# Substitutions in a minibinder against a terpene synthase N-terminal domain

The target is a terpene synthase N-terminal domain-containing protein from rosids.

Target sequence: MKPRRSANYHPSIWDNKLIESFTTPYSYEFHGTRLEGLKQEAKNLLTSTKDPAVLLKLIDSMQRLGVAYHFENEIEEVIGIQNPHVTTDLYTTALQFRILRERGFPIGSDVFEKFRSKDGRFIESLSSDLEGLLSLYEASHLGMHGENILEEGRDFSIKNLKSIMGKLDSNAAKQVKQSLEIPLYWRVPRVEARDFIGIYQKDNTKNLTLLELAKLDYNLVQSVHQRELKELQM

Starting minibinder: MRRRHHYSFRGLLKELMKKIKQFEKLAKKIIRYLFGTDDDEIVDAIFKVVKEAYDNGFSVDELIEMLREVLR

This is the structural model for those sequences.
Amino acid sequence: MKPRRSANYHPSIWDNKLIESFTTPYSYEFHGTRLEGLKQEAKNLLTSTKDPAVLLKLIDSMQRLGVAYHFENEIEEVIGIQNPHVTTDLYTTALQFRILRERGFPIGSDVFEKFRSKDGRFIESLSSDLEGLLSLYEASHLGMHGENILEEGRDFSIKNLKSIMGKLDSNAAKQVKQSLEIPLYWRVPRVEARDFIGIYQKDNTKNLTLLELAKLDYNLVQSVHQRELKELQM
Amino acid sequence: MRRRHHYSFRGLLKELMKKIKQFEKLAKKIIRYLFGTDDDEIVDAIFKVVKEAYDNGFSVDELIEMLREVLR
């Protein structure tokens, strides 16, 4: 006889101290009014953000927090008017490329030509740009056949990220290592949101509305999945 | 609400089967989320069930039935 395994139907997705604040089973009936208020505040943030780089970072945060699915129409509206040739830094250019391309908006890999020297190699000064290299690495996985600049960008970013990893603090080095093992393109946002909420909470530039929305939404969605898991055992 | 595929248990099982062959760490992360456990023995046992279902070409419905037997 196989030992009965215990699946925790109501496990905390956070450390024990955070879990103690979410001891009640989550349901839309009891939390829906607060959820909808937070969603409206986040929609207002999307439509009021005018700086293209700030807007792209907001959208990326929403995606990595696992809450972007609430705002697909609003996101598509605000990114649909973006000009792909006005970005100037590697981080923002690669972020725009990834967000537009993953959502099916037309954007050519030629946006990266401004980061290449006359000999066709990526500019050496980029080799120490951690944020830019990570952004390029993640964008490079969305290449189409024949877009060699993205393959070169992937190779360039991997080489230089490994080179600077020994100079990073242990937390930053761990995050770089994890990104190189499994690029964001392959990850499942719903599952990754738990880890990213923890990272986002420690970010001094965090938006508190997004943080609260992400925590509430995560718990509500996981409660649905835990009920579905319980139905399997019946 | 719109775009609910990430919301469903079945949708995450489909993602799990897609990842099982080539992305063991990601597959185990999905298992930890879906089954609400960080117990490595339980995660490994579920991983083997999902891997077996994948190797035999089972559907998500057939995987669900296999999981029912393991979870009893």

Every structure and binding effect described here is a computational prediction, not a measurement.

## Step 1: F23Q

The starting design is the first template, the best design so far, on which substitutions are made. Its loop residue Phe23 rests against the target's Trp186.

Predicted binding is essentially unchanged, and the template stays. Gln23 still lies against Trp186, so the contact apparently can survive without an aromatic ring.

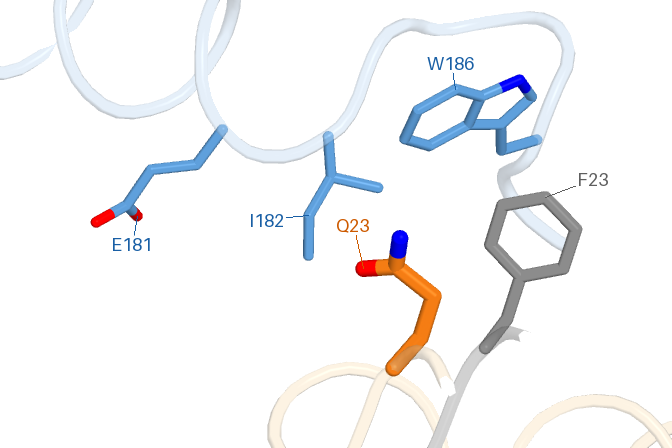
F23Q near the target's Glu181, Ile182 and Trp186, with the old side chain gray, the new one orange and target residues blue. Here and below, any dashes link polar atoms that lie close in one sampled model; a bond that most other predictions lack is treated as absent in the text.

## Step 2: F9L + F35D

Phe9, in binder helix 1, packs against the target's His225, Glu228, Leu229 and Leu232. Phe35, in helix 2, also meets Leu229.

The modelled interaction gets much weaker, and the pair is dropped. No reliable pose emerges. Shrinking one hydrophobic side chain and charging another probably disrupts the packing around Leu229, though either could be responsible.

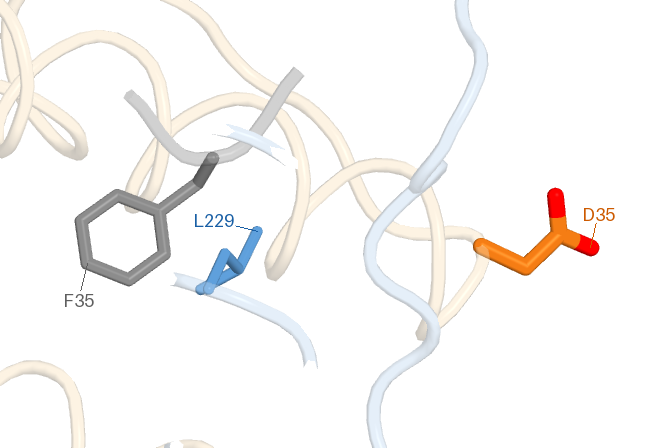
F35D beside the target's Leu229, with the two designs superimposed.

## Step 3: E15Q + Y33R

Glu15, in binder helix 1, touches the target's Val188. Tyr33, in helix 2, sits among the target's Arg190, Val191, Tyr218, Gln222 and His225, hydrogen-bonding to the last.

Predicted binding stays about level, so the template is kept. Gln15 still meets Val188, but the pose shifts. Arg33 packs against the target's Val191 and like-charged Arg194 and forms a salt bridge with Asp195, which may offset the lost aromatic contacts.

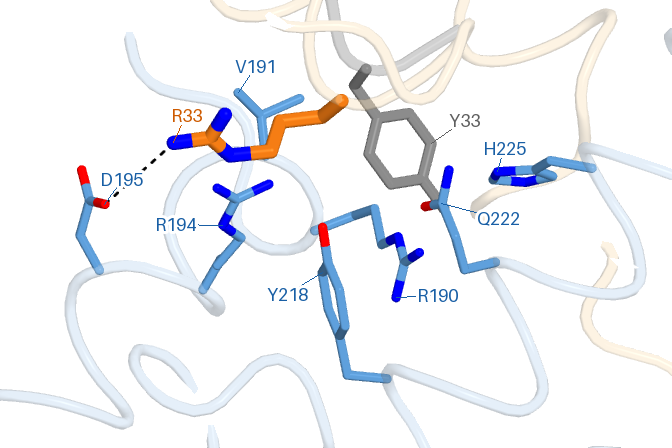
Y33R among target residues including Val191, Arg194, Asp195 and His225.

## Step 4: I46T + R68Q

Ile46, in binder helix 3, has no consistent contact with the target. Arg68, in helix 4, packs against the target's Leu232 and hydrogen-bonds to its backbone.

The pair is predicted to strengthen binding and becomes the template. Thr46 packs against the target's Trp14 and hydrogen-bonds to it, while Gln68 keeps only the packing on Leu232. The binder's Tyr7 also gains the target's Pro189 and Arg190. The threonine hydroxyl is a plausible cause, but this step cannot separate the substitutions.

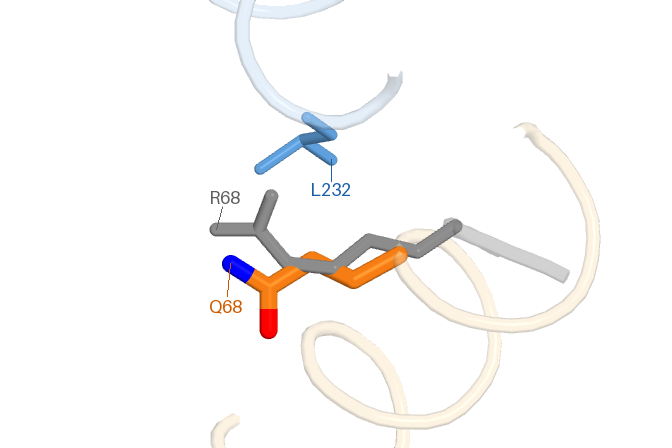
R68Q beside the target's Leu232, with the two designs superimposed.

## Step 5: F23Q + Y33F

The binder's Phe23 lies on the target's Trp186. Its Tyr33 now hydrogen-bonds to the target's Gln222 as well as His225.

Predicted binding is sharply reduced, and neither substitution is kept. Gln23 trades Trp186 for Ile182. Phe33 preserves the ring's packing but loses the side-chain hydrogen bonds to His225 and the Gln222 backbone. The missing hydroxyl may matter, although Gln23 could share the cost.

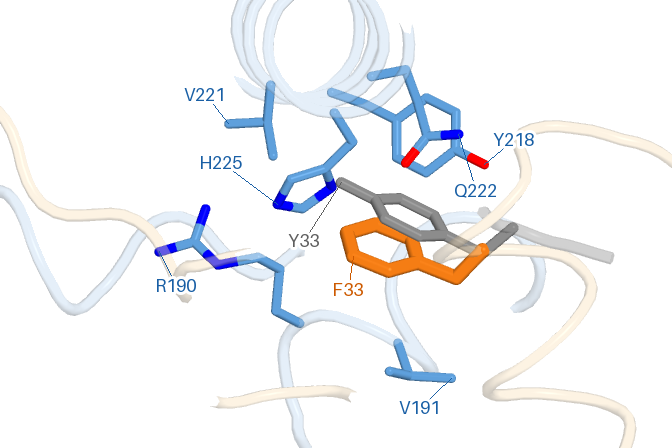
Y33F among target residues including Arg190, Tyr218, Gln222 and His225.

## Step 6: F23Q

The binder's Phe23, against the target's Trp186, is replaced alone, this time in the template from step 4.

Here the modelled interaction gets weaker, so Phe23 stays. Gln23 only grazes Trp186. Compared with step 1, this suggests that glutamine is tolerated only while it holds that contact. The larger loss in step 5 also implies a separate cost for Y33F.

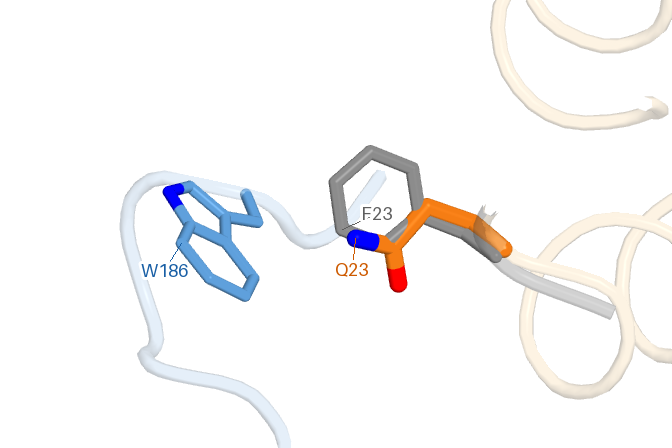
F23Q beside the target's Trp186.

## Step 7: E15F + A53F

The binder's Glu15 contacts the target's Val188, while Ala53, in helix 3, hardly reaches the target's Tyr9.

Together these substitutions are predicted to weaken binding and are set aside. Each new ring packs against its existing neighbor, but the pose shifts and the binder's Tyr7 leaves Pro189 and Arg190. The added bulk may displace the binder at the expense of established contacts.

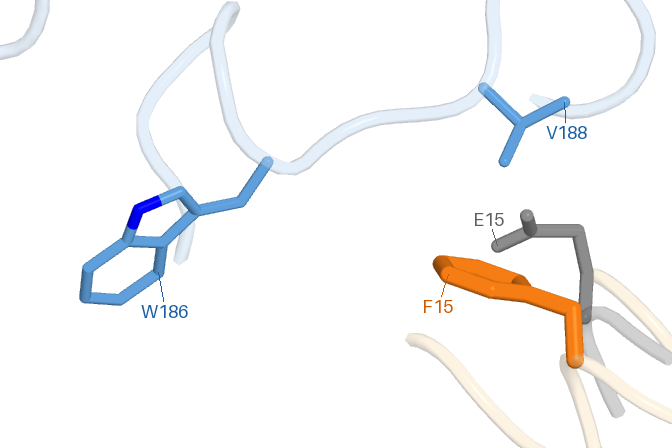
E15F near the target's Trp186 and Val188.

## Step 8: K29M + F58H

Lys29, in binder helix 2, forms salt bridges with the target's Glu192 and Asp195, despite the like-charged Arg187 nearby. The binder's loop residue Phe58 packs against the target's Arg4.

The template is retained because predicted binding is reduced. Met29 touches Glu192 but cannot form salt bridges, and His58 only brushes the target's Arg5. Lysine's attraction to two acids probably outweighs its repulsion from arginine, though the lost Phe58 packing may also contribute.

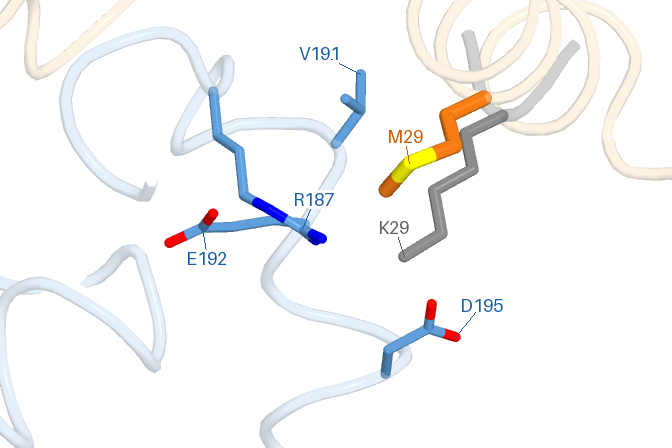
K29M near the target's Arg187, Val191, Glu192 and Asp195.

## Step 9: M66D

Met66, in binder helix 4, packs against the target's Tyr9.

Aspartate is predicted to weaken binding and is not adopted. It makes little contact with Tyr9. A short, charged side chain likely suits this aromatic neighbor poorly, and may also destabilize the binder's helix.

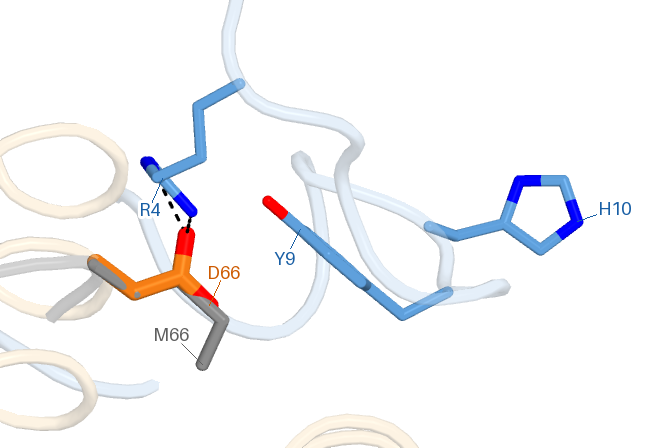
M66D near the target's Arg4, Tyr9 and His10.

## Step 10: H5N + H6Q

In the binder's N-terminal loop, His5 rests against the target's Gln63 and His6 against its Tyr69.

The modelled interaction gets weaker, so both histidines stay. Neither amide keeps a steady contact, suggesting that one or both rings help seat this loop.

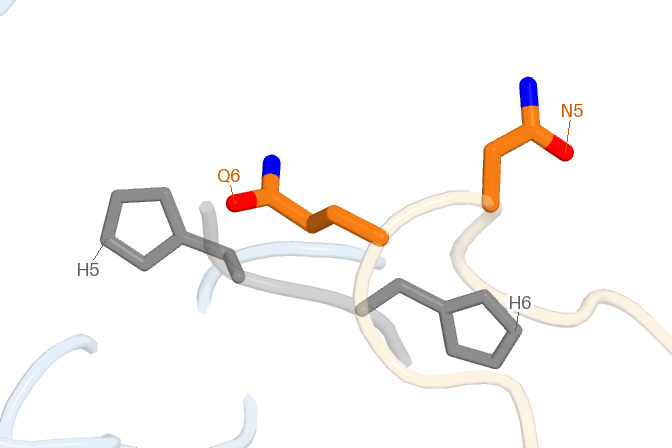
H5N + H6Q, with the two designs superimposed and no target residue close enough to draw.

## Step 11: H5R + T46I

The binder's His5 touches the target's Gln63. Thr46, which packs on and hydrogen-bonds to the target's Trp14, reverts to isoleucine.

Predicted binding is reduced, leaving the template as it is. Arg5 in the binder finds no lasting partner, and Ile46 packs against Trp14 without a hydrogen bond. This fits a useful role for the hydroxyl, but does not isolate it.

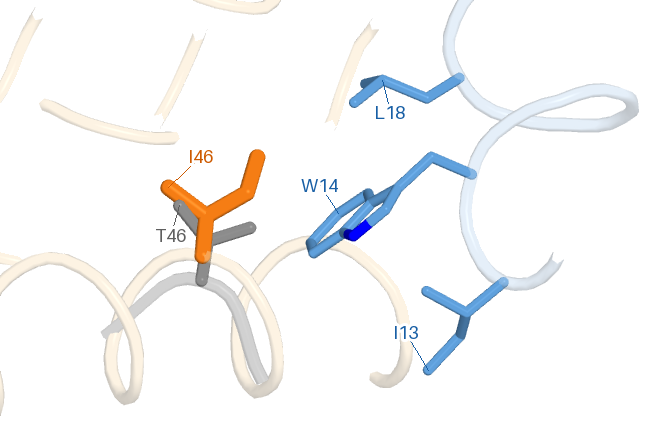
T46I near the target's Ile13, Trp14 and Leu18.

## Step 12: M1H

The binder's first residue, Met1, lightly touches the target's Arg101 and Glu102.

With histidine, the modelled interaction gets weaker, and Met1 is retained. His1 has no steady contact, and the binder's Tyr7 loses Arg190. These small changes do not clearly explain the result.

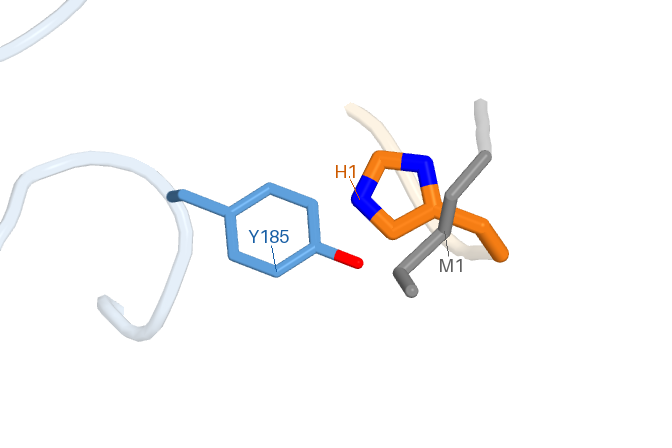
M1H near the target's Tyr185.

## Step 13: H6L

The binder's His6, packed against the target's Tyr69, is now replaced alone.

Leucine is predicted to weaken binding greatly and is discarded. Leu6 has no stable partner, and neighboring Tyr7 loses the target's Pro189. Since glutamine also lost the Tyr69 contact, a flat ring may matter more here than polarity or hydrophobicity alone.

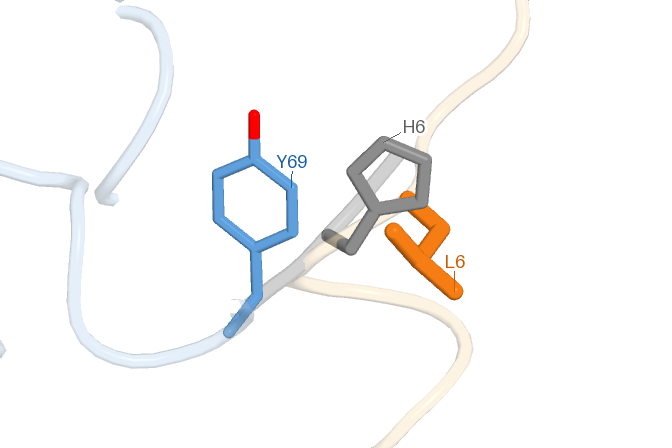
H6L beside the target's Tyr69.

## Step 14: S8H + Y33Q

The binder's loop residue Ser8 just reaches the target's His225. Its Tyr33 packs and hydrogen-bonds in the site between the target's Arg190 and His225.

Predicted binding is greatly reduced, and the pair is dropped. His8 skims the target's His225 and Glu228. Gln33 hydrogen-bonds to Tyr218 and the Arg190 backbone but loses most of the ring's packing, and the binder's Tyr7 rearranges. New hydrogen bonds seem insufficient to replace tyrosine, although His8 may contribute to the loss.

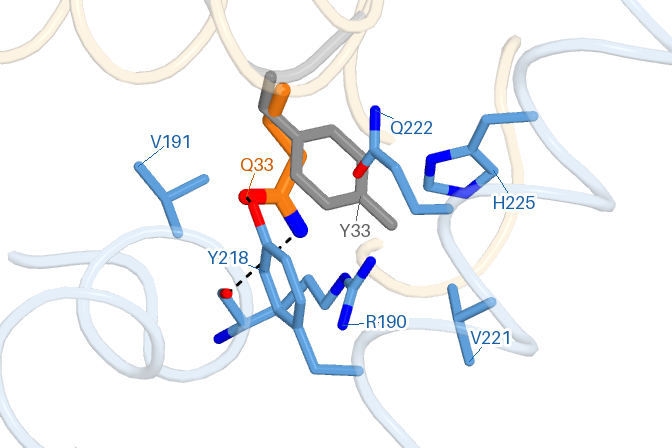
Y33Q among target residues including Arg190, Tyr218, Gln222 and His225.

## Step 15: L71D

Leu71, in binder helix 4, packs against the target's Trp14, Ile19 and Gln233.

The modelled interaction gets weaker, so leucine stays. Asp71 merely brushes the target's Met234, and the binder's Thr46 loses its hydrogen bond to Trp14. A carboxylate probably cannot settle into this largely nonpolar patch.

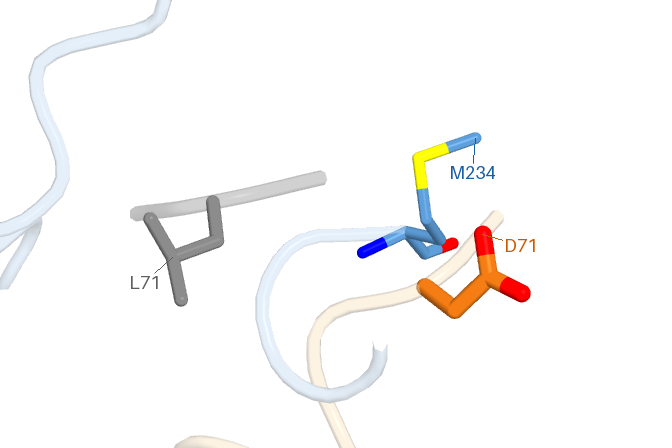
L71D near the target's Met234, with the two designs superimposed.

## Step 16: Q68R

The binder's Gln68, against the target's Leu232, returns to arginine.

Predicted binding is improved, and this design becomes the template. Arg68 still packs against Leu232, now joined by the binder's Leu71, while Met66 loses the target's Tyr9. The original backbone hydrogen bond does not return, so the contacts only partly explain the gain. Arginine's longer chain may cover Leu232 better.

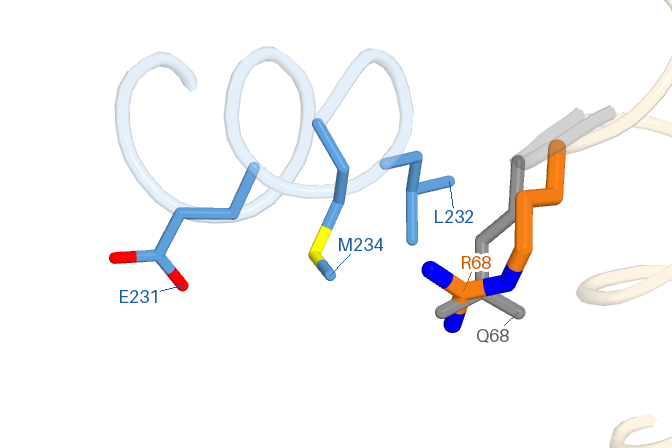
Q68R near the target's Glu231, Leu232 and Met234.

## The resulting design

The best design comes from step 16: MRRRHHYSFRGLLKELMKKIKQFEKLAKKIIRYLFGTDDDEIVDATFKVVKEAYDNGFSVDELIEMLREVLR

Its interface is confidently modelled, and its predicted binding is greatly improved over the start. With Arg68 restored, I46T is the only difference and accounts for that gain.

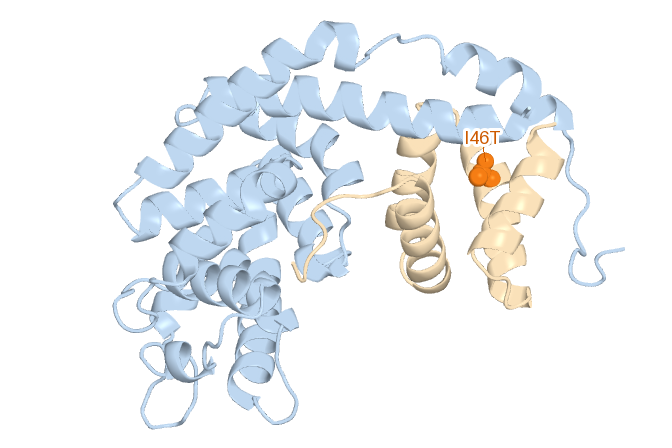
The whole final complex, with the target pale blue, the binder pale orange and the I46T side chain as orange spheres.

## What this target wants from a binder

The predictions most clearly favor threonine at binder position 46, hydrogen-bonding to the target's Trp14. Around it, they favor nonpolar side chains: the binder's Phe35 and Leu71 bridge Trp14 and Leu229, and its Phe9 also covers Leu229. Arginine is preferred to glutamine at position 68, beside the target's Leu232.

At binder position 33, tyrosine supplies both ring packing and hydrogen bonds to the target's Gln222 and His225. Arginine appears tolerable there, in a shifted pose alongside E15Q. The models also favor the binder's His6 against Tyr69, Phe23 against Trp186 and, less certainly, Lys29 between Glu192 and Asp195.

They disfavor aspartate at binder positions 66 and 71, leucine at 6 and histidine at 1. Paired substitutions also caution against aspartate at 35, phenylalanine or glutamine at 33, and extra bulk that shifts the pose.